Substitutions in a minibinder against the repressor CzrA

The chemical problem at this site is to cover a largely nonpolar helical surface while accommodating the lysine, arginine and histidine side chains along its edges. The target is CzrA, a helix-turn-helix transcriptional repressor from Phycisphaerae, and the binder has 72 residues. All structures and binding effects here are model predictions, and experiments might show something different.

Target sequence: MDYDTAQNVAGVLKALGHPVRLQIVELLEHGEMCVGDVVEKLGIPQSAASQQLGLMKDKQVLQWRREGAKVFYSIKNPNVIKLLHCVHSHSGKKN

Starting binder: DNLSDKEQAEAIIKIFIKRSPKLKKVYEEAKKLSPKDIKKLAKKYAKKADEDDEYMWKAILLIMALEVKEEQ

Co-folded model of the target and the binder:
Amino acid sequence: MDYDTAQNVAGVLKALGHPVRLQIVELLEHGEMCVGDVVEKLGIPQSAASQQLGLMKDKQVLQWRREGAKVFYSIKNPNVIKLLHCVHSHSGKKN
Amino acid sequence: DNLSDKEQAEAIIKIFIKRSPKLKKVYEEAKKLSPKDIKKLAKKYAKKADEDDEYMWKAILLIMALEVKEEQ
């Protein structure tokens, strides 16, 4: 990978350097969620959940889609997020 | 957002070094280096990242360490 790519990956990971954002990412690794699901799972105020989800979308961590009246958030690039969990070199180098 | 870029980077660094003794050693050595030398080493590891994911992790860690040091 070139250095600019490494900087972009580092920037996305840096955006996760927040306790609430880490909790949100851990939830979304199991699938997409609307704001209400995040509120229920984390027990945080809806305004806080909505703010963090919007910030994470703006920072290129998350993406969203609309289905009827609900907005569903998901991880934009799961491979970048897997970096947090696979630091011990159980990489996909094999194959 | 209440956390600075430095504080956000430090939080992720802590996760990396908690999970990897190899990355902890790289971070401790990076703290002894100048920002210029950290950047040079990060570029070196980034070039090798396609050979082994370990180099990718080291490059990413050093980029975050550089940000922490430059904001001191």

At the start, the binder's first helix lies against target Leu13 to Gly17. Its third helix meets target Met1 and Tyr3, and its fourth runs across the target's N-terminal helix and reaches Leu83 to Val87. Each mutant is compared with the reference, meaning the best design so far.

Introduced into the binder, R19E gives an improved predicted affinity. In a binder loop, Arg19 hydrogen-bonds to the backbone of target Leu84 and rests on Val87, whereas Glu19 lies against target His90. Elsewhere, binder Asp53 gains a salt bridge to target Lys82, and Phe16 shifts from target Val87 to Leu83. A negative charge may suit this histidine-rich stretch. The mutant becomes the reference.

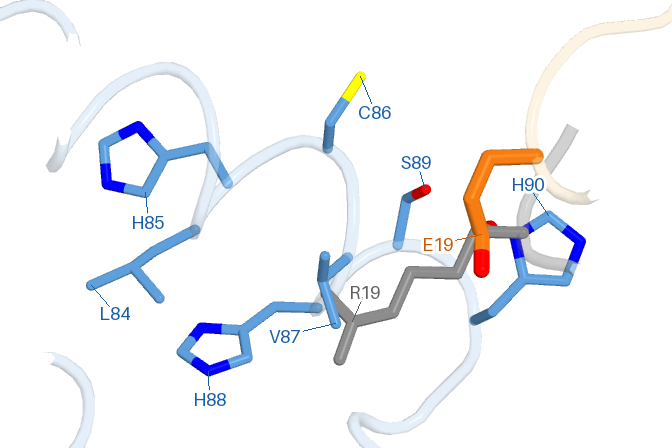
R19E beside target Leu84 to His90, with the old side chain gray, the new one orange and target residues blue. The close-ups each come from a single predicted structure, whose polar contacts are dashed; the text goes by what most predictions agree on, which may be fewer bonds.

Benchmarked against the reference, Q8M ranks far lower for predicted binding. Gln8, in the binder's first helix, packs against target Lys14 and Gly17 and hydrogen-bonds to Arg21. Methionine cannot replace that polar link, which may be the reason, but the mutant yields no reliable bound structure to inspect.

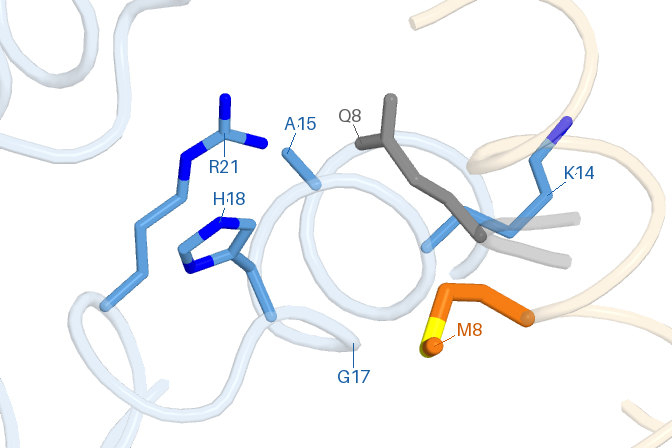
Q8M with target Lys14, Gly17, His18 and Arg21.

The computed effect of I63L on binding is neutral. Leucine at this fourth-helix position covers the same target residues as isoleucine: Tyr3, Ala6, Gln7 and Ala10. The patch appears to accept either branching pattern. The reference keeps Ile63.

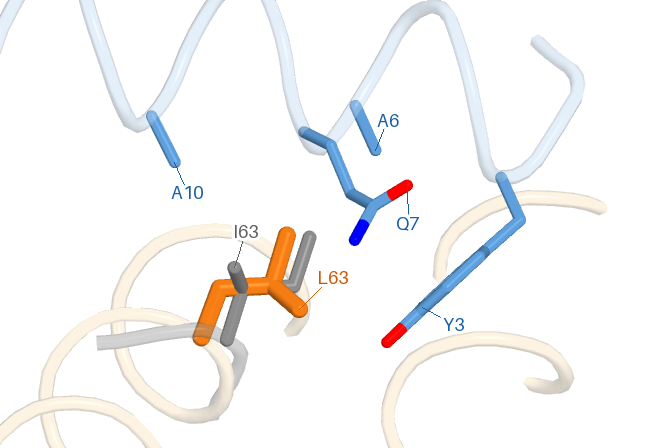
I63L with target Tyr3, Ala6, Gln7 and Ala10.

The D5S mutant is predicted to bind about as tightly as the reference. Asp5, in the binder's first helix, lies against target Lys14, and serine forms a hydrogen bond to that same lysine. A small neutral polar group seems an adequate stand-in for the acid. Asp5 stays.

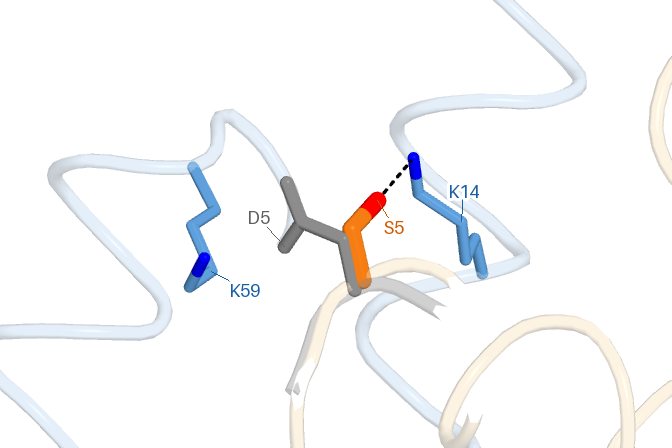
D5S with target Lys14 and Lys59.

For A49Y, the modelled result is a loss of binding relative to the reference. Alanine and tyrosine at this third-helix position both touch target Met1. With tyrosine, however, binder Ala46 loses its backbone hydrogen bond to Met1, and the salt bridge from Asp53 to target Lys82 disappears. The ring may crowd the target's N-terminus out of place.

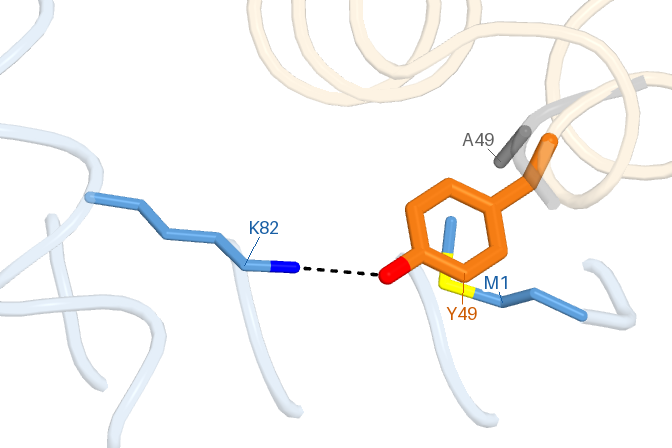
A49Y with target Met1 and Lys82.

Predicted affinity for A9G is severely compromised. The methyl of binder Ala9 sits against target Lys14, which glycine scarcely reaches. Packing also rearranges farther off, with binder Trp57 leaving target Leu13 and picking up Cys86 and Val87. Glycine probably both removes a useful contact and loosens the first helix.

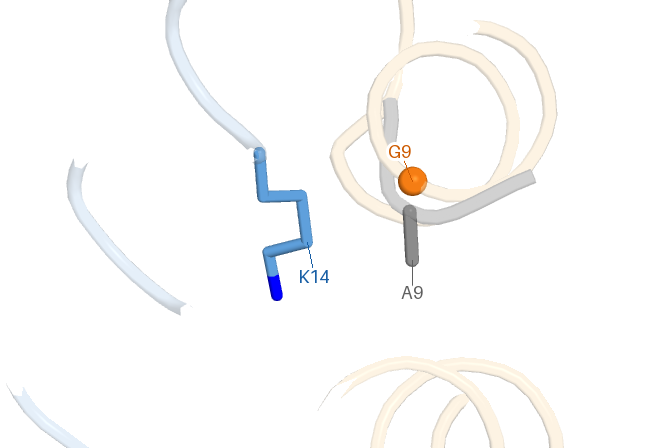
A9G with target Lys14.

Placed in the binder's fourth helix, M64D sharply lowers the predicted affinity. Met64 lies across target Ala10, Leu13 and Lys14, and with aspartate the model finds no convincing way to dock. Burying a short, charged side chain on this mostly nonpolar patch is likely costly, even with a lysine nearby.

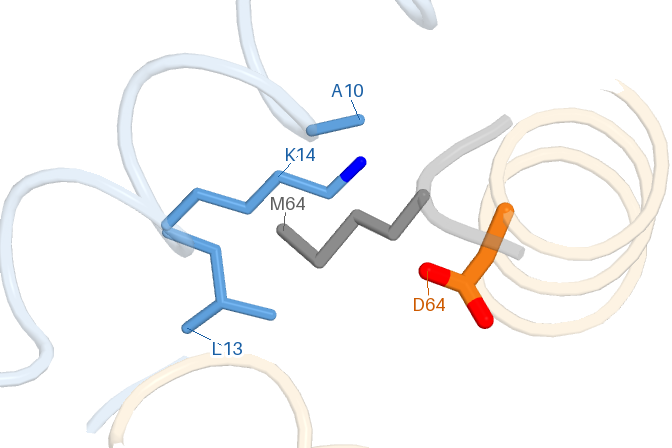
M64D with target Ala10, Leu13 and Lys14.

Set against the reference, A46D ranks far lower in computed binding. Binder Ala46 comes close enough to target Met1 for their backbones to hydrogen-bond. The aspartate mutant has no dependable docked arrangement, so the cause is inferred: such a close approach may leave little room for a carboxylate and its water.

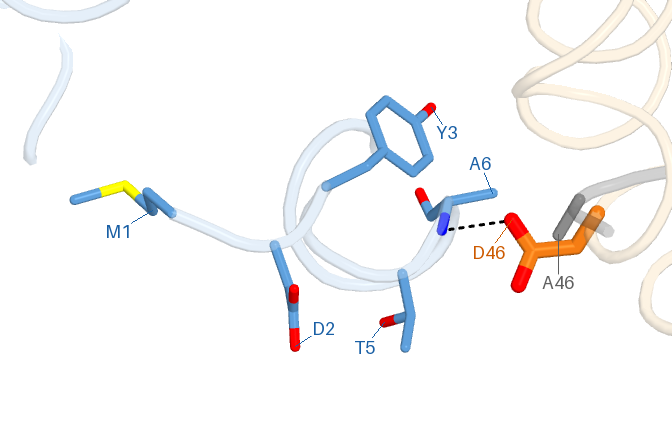
A46D with target Met1, Asp2, Tyr3, Thr5 and Ala6.

The predicted effect of E19K on binding is detrimental. Where binder Glu19 meets target His90, lysine settles on Val87 and His88. Binder Phe16 returns to target Val87, and the bridge from Asp53 to target Lys82 is lost. This resembles the arrangement with arginine, suggesting that a positive charge suits the position less well.

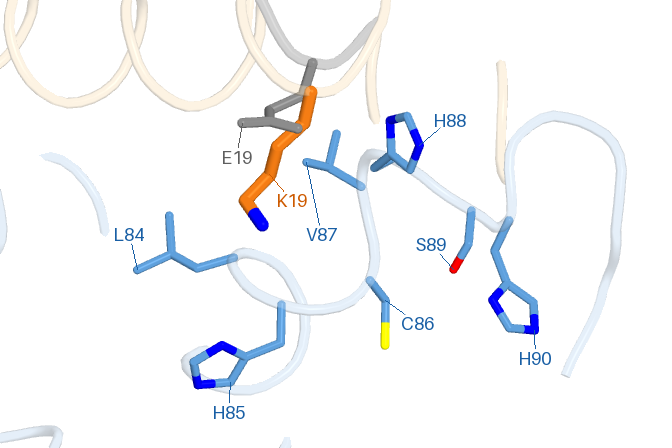
E19K beside target Leu84 to His90.

The L66V mutant is expected to bind far less tightly than the reference. Leu66, in the binder's fourth helix, only grazes target Tyr3, and valine makes no lasting contact, so direct packing hardly explains so large a drop. Binder Ala42 also loses target Tyr3, and Ala46 its bond to Met1. Valine, shorter and less suited to a helix, may weaken the support behind those contacts.

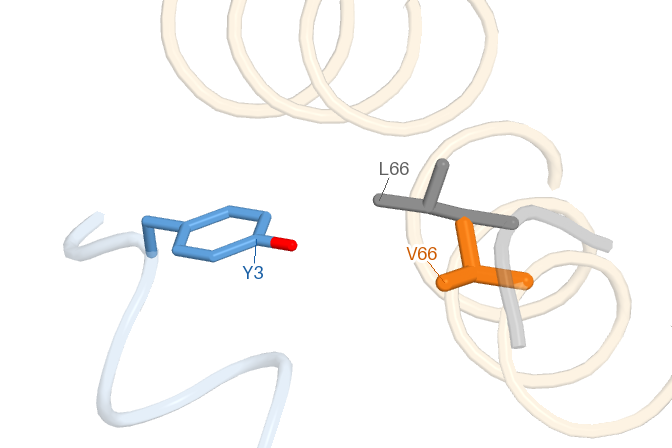
L66V with target Tyr3.

With D5Y, modelled binding shows a loss against the reference. Binder Asp5 sits against target Lys14, while tyrosine only brushes Lys14 and Lys59. Since serine is tolerated, lost charge alone is an unlikely cause, and the bulky ring probably just fits this spot less well.

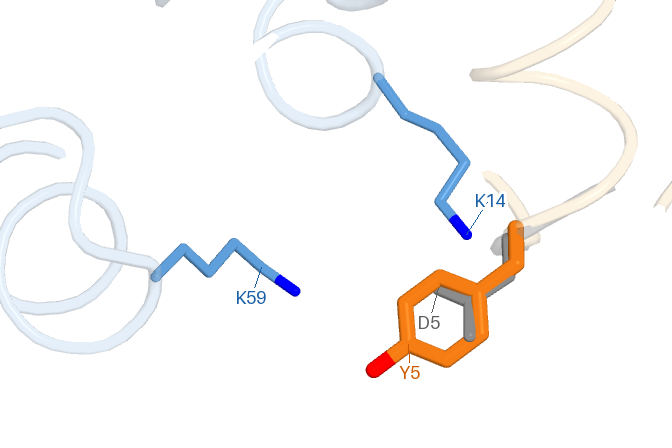
D5Y with target Lys14 and Lys59.

Computed affinity for I12W is heavily compromised. Ile12, in the binder's first helix, nestles among target Leu13, Lys14, Leu16 and Gly17. No trustworthy complex emerges with tryptophan, plausibly because the indole is too large for a space that isoleucine already fills.

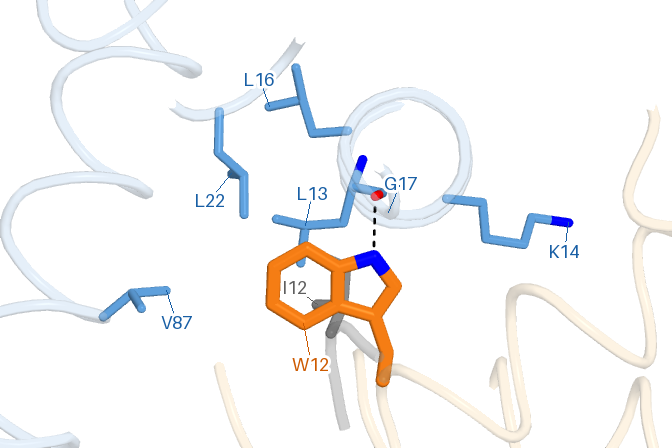
I12W with target Leu13, Lys14, Leu16, Gly17, Leu22 and Val87.

Introduced into the binder's first helix, A11N improves the predicted affinity. Ala11 simply touches target Gly17. Asparagine keeps that contact and adds a hydrogen bond to the glycine's backbone, which has no side chain to shield it. Binder Glu67 also gains contact with target Lys14. The new bond is a likely source of the gain, and this mutant becomes the reference.

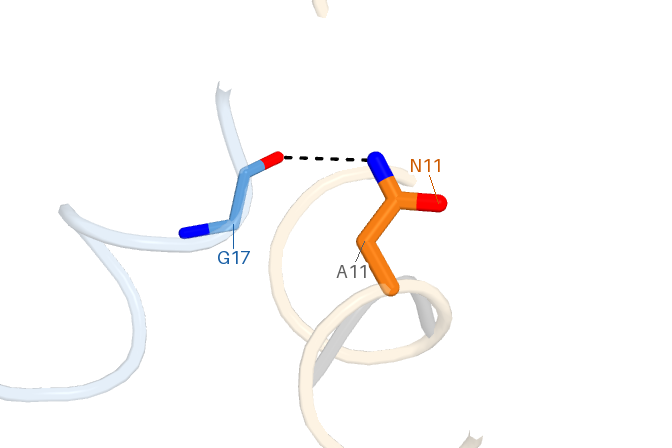
A11N with target Gly17.

Compared with the new reference, E19R ranks lower for predicted binding. Binder Glu19 now hydrogen-bonds to target His90. Arginine trades this for a bond to the Leu84 backbone and packing on Val87 and His88, while binder Asp53 again parts from target Lys82. The preference for glutamate thus holds with Asn11 present.

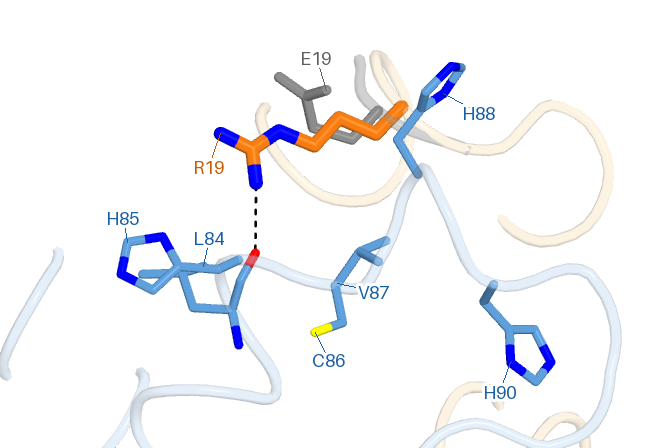
E19R with target Leu84 to His88 and His90.

The modelled effect of W57H on binding is favorable. In the binder's fourth helix, Trp57 contacts target Leu13, Lys82 and Leu83. Histidine lies against Leu83, Cys86 and Val87 and hydrogen-bonds to the Leu83 backbone. Binder Met56 gains target Leu83, and Phe16 moves to Leu84. The smaller, polar ring seems to seat this region better, although the bridge from Asp53 to target Lys82 is lost, which shows that bridge to be dispensable here. This mutant becomes the reference.

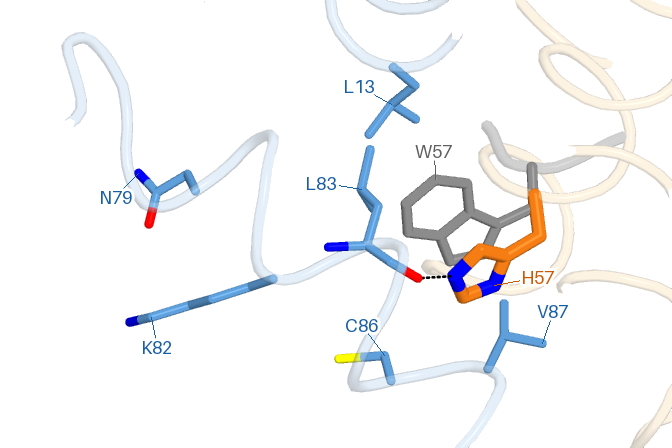
W57H with target Leu13, Lys82, Leu83, Cys86 and Val87.

The K14A mutant is predicted to bind less tightly than the reference. This lysine is the binder's own, in its first helix, and neither it nor alanine holds any contact with the target. Binder His57 nevertheless loses its backbone bond, and Met64 loses target Ala10 and Leu13. The effect appears indirect, and the contacts do not reveal how it arises.

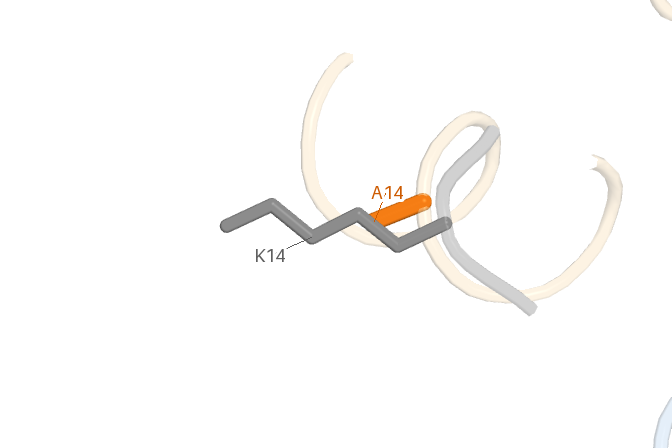
K14A in the binder, with no target residue close enough to be drawn.

For E19S, computed binding is a loss relative to the reference. Binder Glu19 here only skims target Val87, His88 and His90, whereas serine hydrogen-bonds to the Val87 backbone and packs on Val87, His90 and Ser91. Yet binder Asp50 and His57 lose their bonds to the target backbone. Glutamate outranks arginine, lysine and serine, so its charge may matter more than any direct contact.

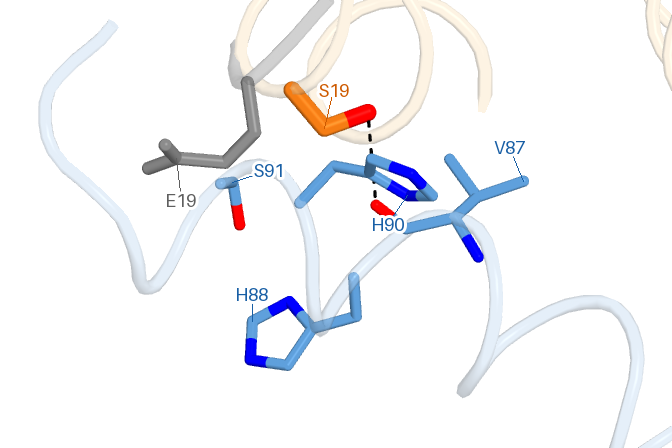
E19S with target Val87, His88, His90 and Ser91.

The best design overall carries A11N+R19E+W57H. It ranks far above the start for predicted binding, and its interface is modelled with confidence.

Final binder: DNLSDKEQAENIIKIFIKESPKLKKVYEEAKKLSPKDIKKLAKKYAKKADEDDEYMHKAILLIMALEVKEEQ

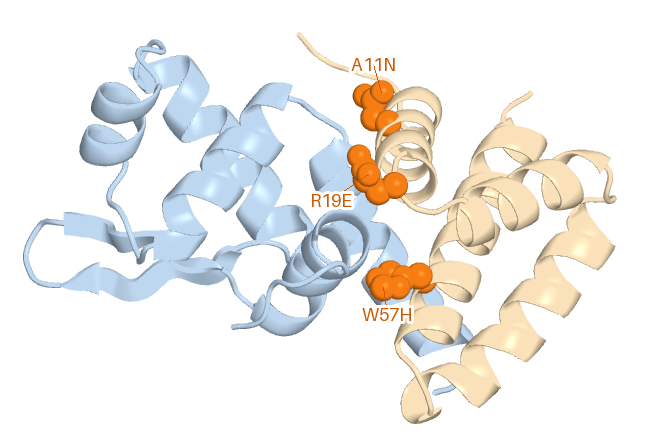
The final complex, with the target pale blue, the binder pale orange and side chains that differ from the start as orange spheres.

The predictions favor a nonpolar center on the binder: Ile12 against target Leu13 to Gly17, Met64 over Ala10 and Leu13, and isoleucine or leucine at 63 beside Tyr3. Binder Phe16 and Ile60 add to this surface but are untested. Around it, they favor well-placed polar groups: Gln8 for target Arg21, Asn11 for the Gly17 backbone, His57 for the Leu83 backbone, aspartate or serine at 5 for Lys14, and glutamate at 19 near His90. Alanine is preferred at binder positions 9, 46 and 49, where the chains approach closely.

The changes to avoid, on the same predictions, are large rings at binder positions 5, 12 and 49, acids at 46 and 64, methionine at 8, glycine at 9, and a basic residue or serine at 19. Binder Lys14 and Leu66 are also best kept, even though they have little or no contact with the target.